Interviewer: The starting design is a nanobody against a DUF1798 family protein from Evansella.

Target sequence: MNSSNERLKIITVKLQKMNKQALKNFEQYALNKTSADFQSEVKPFADEVNELANEWRSLATEFIYQAKPKYIQQTLIDNAHENMQIEAVTCFQGDTKRKRFMERNKSISFLLDGILSTLNEKQY

Starting nanobody: QVQLVESGGGLVQAGGSLRLSCAASGFTFRILRGAWYRQAPGKEREWVAAISGESGSTRYADSVKGRFTISRDNAKNTVYLQMNSLKPEDTAVYYCNVLALLPGRGVGDYWGQGTQVTVSA

Predicted starting complex, target first:
């Protein structure tokens, strides 16, 4: 695995953890029907997600261009990148609808799992 | 860098209506939450209404429920406040607040400079 692919693997695992944390945030704020303070809670989390997701998108785009995996297209990468940043905010909003949040959260998880599976398949 | 521009304020008689607009100048962003606040002279700023950018779900302060409607136009990146059945106690400076995702920059919290609404008896 080259250094770009190793970095992609590391960042993808970090984003999986961020996605799980977003689910915990959603459950907390939906239960209390409250919204988090932007400066002290939302912004630190959203900024970390944004930094990781931007680097992830760049590396994932390069990876699929070179490896040409059968089931991962650029549109899926772009959708996951956007979804992670939206989720990073909406998980702190107490009026976020559960069905929509869970669909987005599962979509992110599925694609991140797919990236890791594809990276493991392309190691020769 | 991002400027929110409020418009639509002014003087109106009790029972009248106004529509406030809040739009970004300079570039396109995705609104994750829109909100309006107001501050009357000598009083603390109070929350009025909020809208979730994705779902469109709305919430209102009790004092305005049934009279005010918050909405957004995602194509224009604009948040609106339709104010009907205005009362003198609605007199205040109205502030737009937006949580927005800017492509490549992340999420920011933005405020407008305010627009005066004056309701005469």
């Amino acid at each position: 695995m080259n250094s770009s692919n190793e970095r992609l693997k590391i960042i993808t695992v970090k984003l999986q953890k961020m996605n799980k944390q977003a689910l915990k945030n959603f459950e907390q704020y939906a239960l209390n029907k409250t919204s988090a303070d932007f400066q002290s809670e939302v912004k630190p989390f959203a900024d970390e997600v944004n930094e990781l997701a931007n680097e992830w998108r760049s590396l994932a785009t390069e990876f699929i261009y070179q490896a040409k995996p059968k089931y991962i297209q650029q549109t899926l990468i772009d959708n996951a990148h956007e979804n992670m940043q939206i989720e990073a905010v909406t998980c702190f909003q107490g009026d976020t609808k559960r069905k929509r949040f869970m669909e987005r959260n599962k979509s992110i998880s599925f694609l991140l799992d797919g990236i890791l599976s594809t990276l493991n398949e392309k190691q020769y | 860098q991002v400027q929110l521009v409020e418009s639509g304020g002014g003087l109106v008689q009790a029972g009248g209506s106004l529509r406030l607009s809040c739009a970004a100048s300079g570039f396109t962003f995705r609104i994750l939450r829109g909100a309006w606040y107001r501050q009357a002279p000598g009083k603390e700023r109070e929350w009025v209404a909020a809208i979730s950018g994705e779902s469109g779900s709305t919430r209102y302060a009790d004092s305005v429920k049934g009279r005010f409607t918050i909405s957004r136009d995602n194509a224009k990146n604009t948040v609106y406040l339709q104010m009907n059945s205005l009362k003198p106690e609605d007199t205040a400076v109205y502030y737009c607040n937006v949580l927005a995702l800017l492509p490549g920059r992340g999420v920011g919290d933005y405020w407008g400079q305010g627009t005066q609404v004056t309701v005469s008896a």

How does it sit on the target?

Designer: Numbering sequentially along each chain, CDR1 rests R30 and L32 against the target's I86, with R30 also forming a salt bridge to target E82 and L32 touching target V89. In CDR2, S52 hydrogen bonds to target D95, and E54 pairs with the target's R100 and R104. CDR3 gathers L99, V107 and D109 around target F38, while its L101 lies against target Q85. All the structures and binding effects here are computed rather than measured, so they may be mistaken.

Interviewer: What happens to affinity when D109N is introduced into the binder?

Designer: Predicted affinity holds steady. Asparagine is about the size of aspartate but neutral, and it leans on target F38 just as aspartate does. The charge seems to matter little at that side-chain length. The starting design remains the current lead.

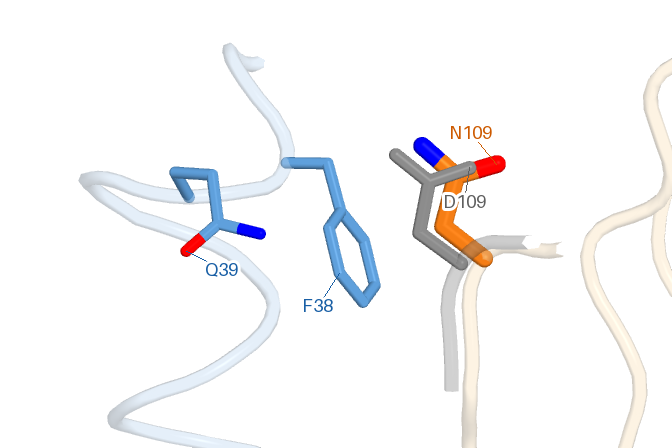
Binder swap D109N beside target F38 and Q39, with the old side chain gray, the new one orange and target residues blue. Each close-up shows one of several predicted models, with close polar atoms joined by dashes; the text counts only contacts that most of the models share.

Interviewer: True or false: the L32H variant would outperform the current lead.

Designer: False, it is predicted to underperform by a wide margin. The CDR1 leucine covers the target's I86 and V89, a hydrophobic patch on a helix. With histidine, the nanobody has no reliable placement on the target. A flat, polar ring is probably a poor match for that patch.

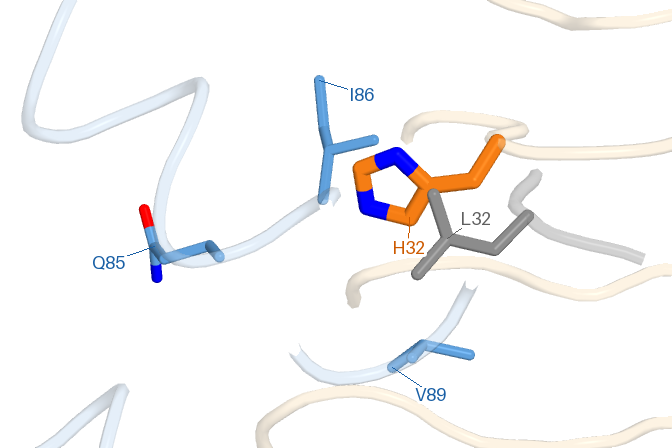
Binder swap L32H with target Q85, I86 and V89.

Interviewer: Suppose someone swaps in R33T. Would that be an upgrade for binding?

Designer: No, a predicted downgrade. This CDR1 arginine only grazes target Q93, yet with threonine the binding arrangement becomes uncertain. So faint a contact doesn't explain the loss.

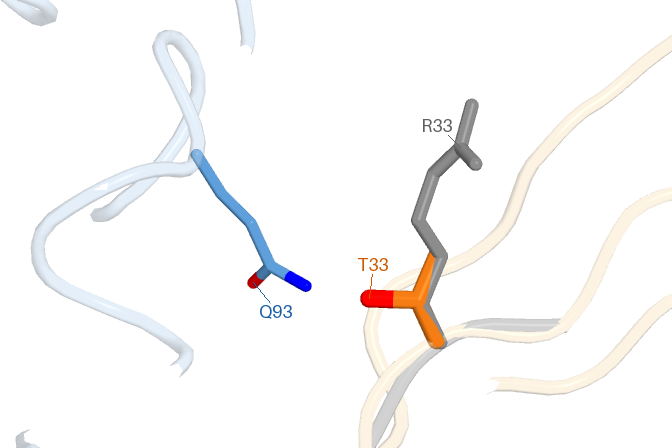
Binder swap R33T near target Q93, with the variant laid onto the earlier design's pose.

Interviewer: Does L32G compromise recognition of the target?

Designer: Yes, modelled recognition is badly compromised. Glycine removes the side chain that meets target I86 and V89, and no dependable complex emerges. The likely cost is the lost hydrophobic fit, perhaps along with a floppier CDR1. The binder keeps L32.

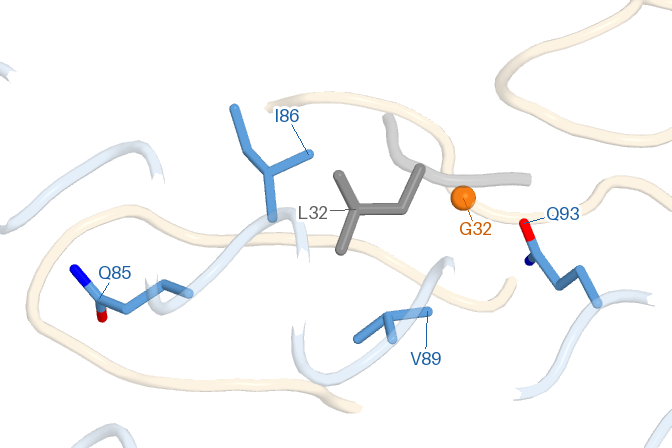
Binder swap L32G with target Q85, I86, V89 and Q93.

Interviewer: Can the D109E variant out-bind the current lead?

Designer: Yes, it is predicted to. Glutamate keeps the charge and the contact with target F38, and it adds a hydrogen bond to target Q39. Its extra methylene may let it meet this target loop in a more comfortable geometry. D109E is carried forward.

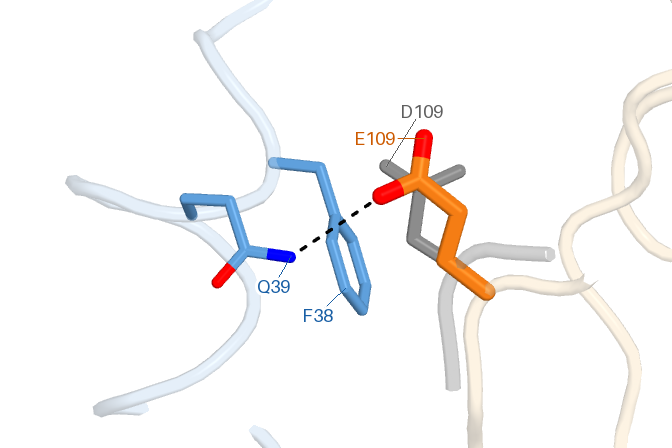
Binder swap D109E with target F38 and Q39.

Interviewer: What happens to affinity with S57V?

Designer: Computed affinity rises, and this variant becomes the current lead. Both serine and valine at this CDR2 position sit against target D95, while elsewhere binder L32 loses touch with target I86. Valine may offer a fuller packing surface, but the contacts don't make the reason clear.

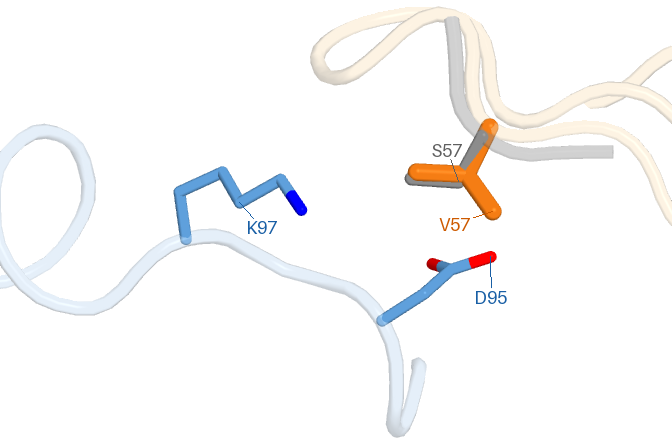
Binder swap S57V with target D95 and K97.

Interviewer: True or false: G106Y would bind better than the current lead.

Designer: False, it is expected to bind far worse. The CDR3 glycine just brushes the target's N50 and Q85, and the tyrosine variant cannot be placed with confidence. There may be no room for a large ring, or the loop may need a backbone shape that glycine adopts easily.

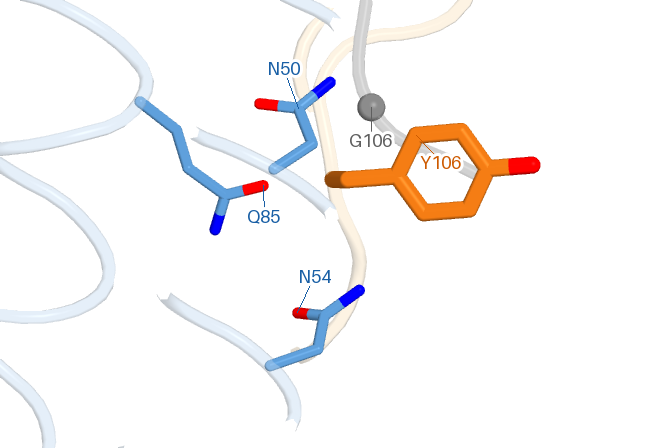
Binder swap G106Y with target N50, N54 and Q85.

Interviewer: Suppose G108L goes in. Is that an upgrade?

Designer: No, the prediction is a downgrade. Glycine lies at the edge of target F38, whereas leucine finds no consistent partner on the target. The neighboring binder residue, V107, also comes away from F38. That suggests the added bulk disturbs CDR3 and offers nothing in return.

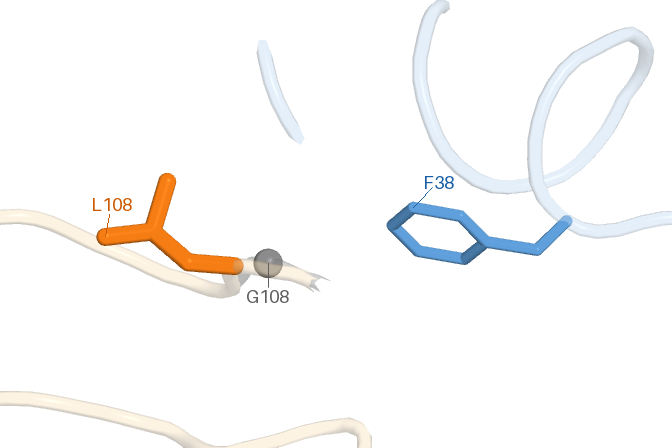
Binder swap G108L with target F38.

Interviewer: Does L99I compromise recognition?

Designer: No, predicted recognition improves, so I99 joins E109 and V57 in the current lead. Both isomers press against target F38. Isoleucine branches nearer the backbone, which might steady CDR3 or fit the ring better, though the contacts don't settle that. The gain comes even as binder R30 ends up near target R104, another positive charge.

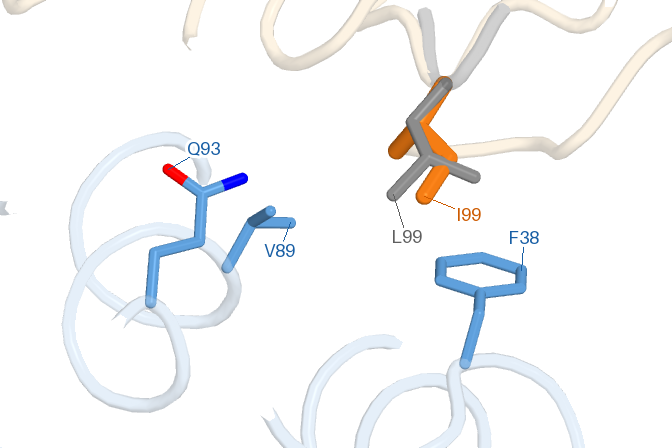
Binder swap L99I with target F38, V89 and Q93.

Interviewer: Can the S52N variant out-bind the current lead?

Designer: No, they tie in the predictions. Serine hydrogen bonds to target D95. Asparagine keeps that bond, nestles against D95 and also bonds to target Q93 and T96, while binder S55 gains a bond to the D95 backbone. Polar groups must give up water to make such bonds, which may cancel the benefit. S52 stays.

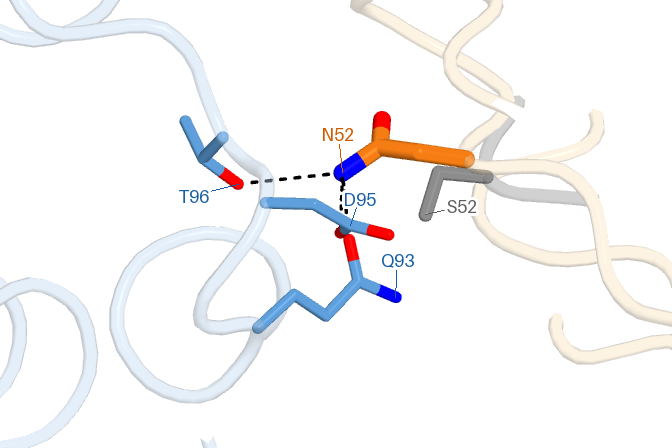
Binder swap S52N with target Q93, D95 and T96.

Interviewer: What does V107A do to affinity?

Designer: Modelled affinity is about the same. Valine in this CDR3 position spans target F38 and V89, while the smaller alanine reaches only F38. Its contact with V89 therefore looks dispensable. With no gain, the current lead keeps valine.

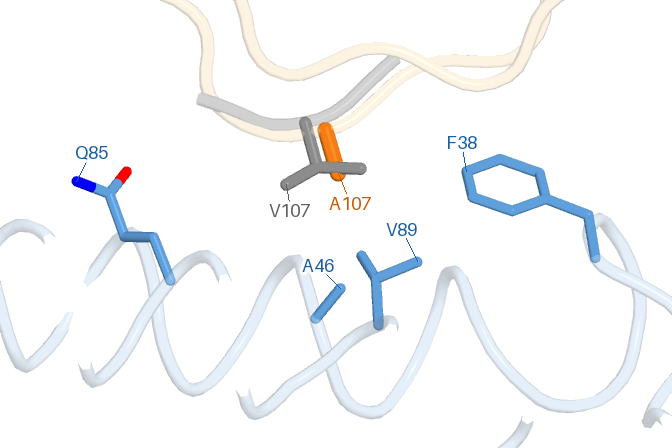
Binder swap V107A with target F38, A46, Q85 and V89.

Interviewer: True or false: the S52T variant would outperform the current lead.

Designer: False, it is predicted to underperform. Threonine has a hydroxyl too, but it loses serine's hydrogen bond to target D95 and only skims that residue and target Q93. Its added methyl probably keeps the hydroxyl from lining up.

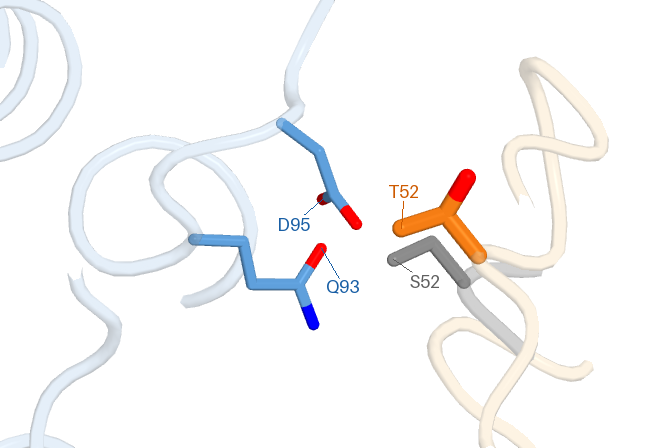
Binder swap S52T with target Q93 and D95.

Interviewer: Would swapping in L101V be an upgrade?

Designer: No, a downgrade in computed binding. Either side chain lies against target Q85, and binder V107 even picks up a contact with target A46. The shorter valine may cover the helix less fully from CDR3, but the contacts alone don't account for the drop.

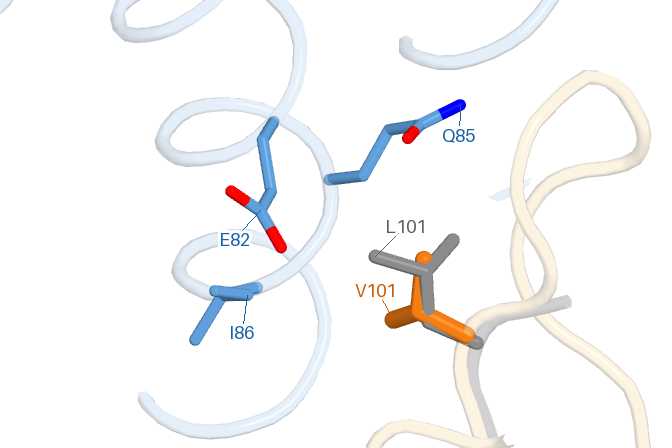
Binder swap L101V with target E82, Q85 and I86.

Interviewer: Does L32I compromise recognition?

Designer: Yes, recognition is predicted to suffer. Isoleucine still touches target V89, but the backbone hydrogen bond that L32 makes with target Q93 in the current lead disappears. Binder S52 and V57 also lose their hold on target D95. New packing of binder E54 on target R100 and binder I99 on target V89 doesn't compensate. The site seems to need leucine's shape as well as its hydrophobicity.

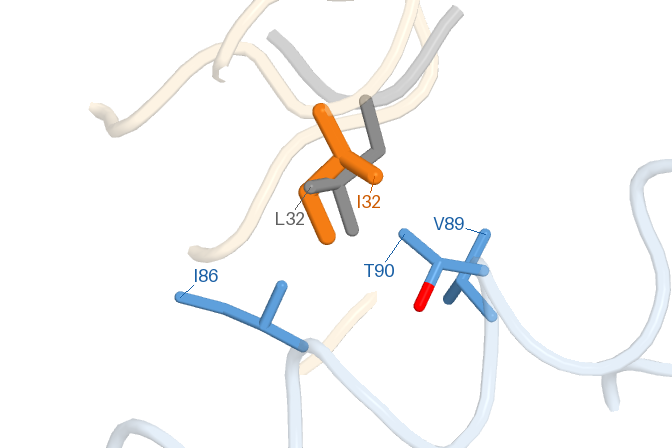
Binder swap L32I with target I86, V89 and T90.

Interviewer: Can S52R out-bind the current lead?

Designer: No, it is expected to fall short. In place of serine's hydrogen bond, arginine forms a salt bridge with target D95, lies along it and target Q93, and hydrogen bonds to target S35. But binder L32 loses its backbone bond to Q93, and binder S55 and V57 part from target K97 and D95, respectively. The long side chain apparently makes room by displacing its neighbors.

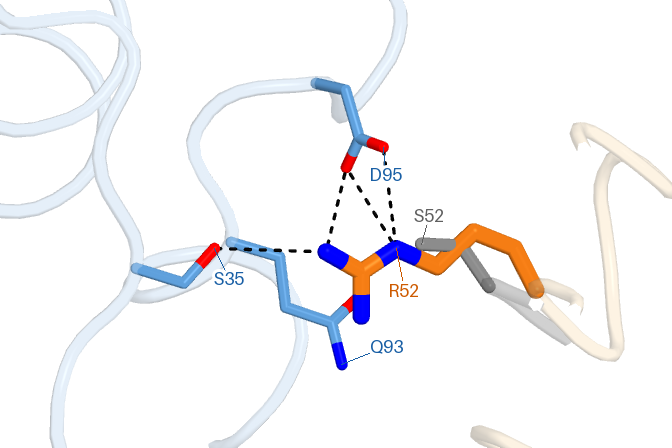
Binder swap S52R with target S35, Q93 and D95.

Interviewer: What happens to affinity when E109D restores the original aspartate?

Designer: Predicted affinity falls. Here aspartate keeps both the contact with target F38 and the hydrogen bond to target Q39, and binder L101 gains a contact with target I86. So merely having the Q39 bond cannot explain glutamate's advantage. The longer side chain may make the same contacts with less strain, and it stays.

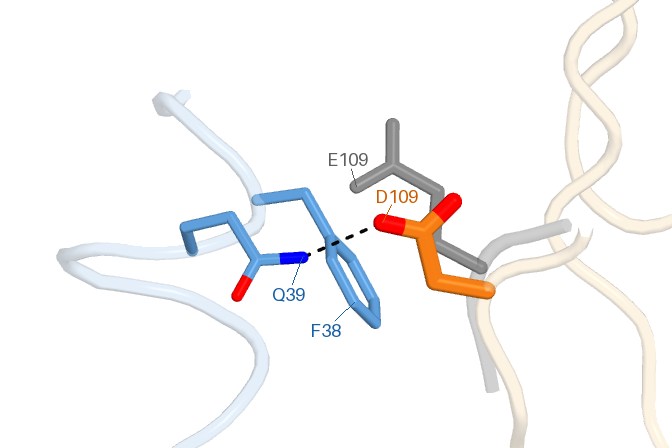
Binder swap E109D with target F38 and Q39.

Interviewer: Which design comes out best overall?

Designer: The one carrying S57V, L99I and D109E. It is predicted to bind far better than the start, with a confidently modelled interface.

Final sequence: QVQLVESGGGLVQAGGSLRLSCAASGFTFRILRGAWYRQAPGKEREWVAAISGESGVTRYADSVKGRFTISRDNAKNTVYLQMNSLKPEDTAVYYCNVIALLPGRGVGEYWGQGTQVTVSA

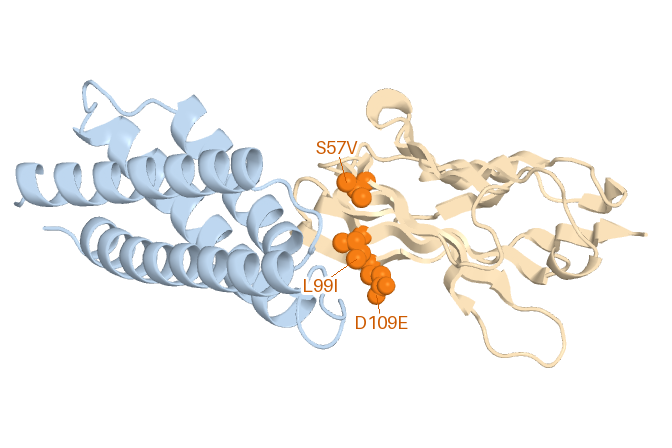
The whole final complex, with the target pale blue, the binder pale orange and the side chains changed by S57V, L99I and D109E as orange spheres.

Interviewer: What does this target want from a binder?

Designer: The predictions favor closely fitted hydrophobic side chains with polar contacts around them. At target F38, they prefer isoleucine to leucine at binder position 99 and glutamate to aspartate at 109, while 107 accepts valine or alanine. Along the helix bearing target Q85 and V89, they favor leucine at binder positions 101 and 32. At target D95, they favor valine at binder 57 and a small, well-aligned hydrogen bond donor at 52, either serine or asparagine. The salt bridges from binder R30 to target E82, and from binder E54 to target R100 and R104, are present in both the starting and final designs, though no swap tests their worth.

The predictions argue against replacing binder L32, even with isoleucine, putting bulky residues at G106 or G108, shortening L101 to valine, trading R33 for threonine, or placing threonine or arginine at 52. Extra contacts alone don't ensure better predicted binding, especially when they come at the expense of those already in place.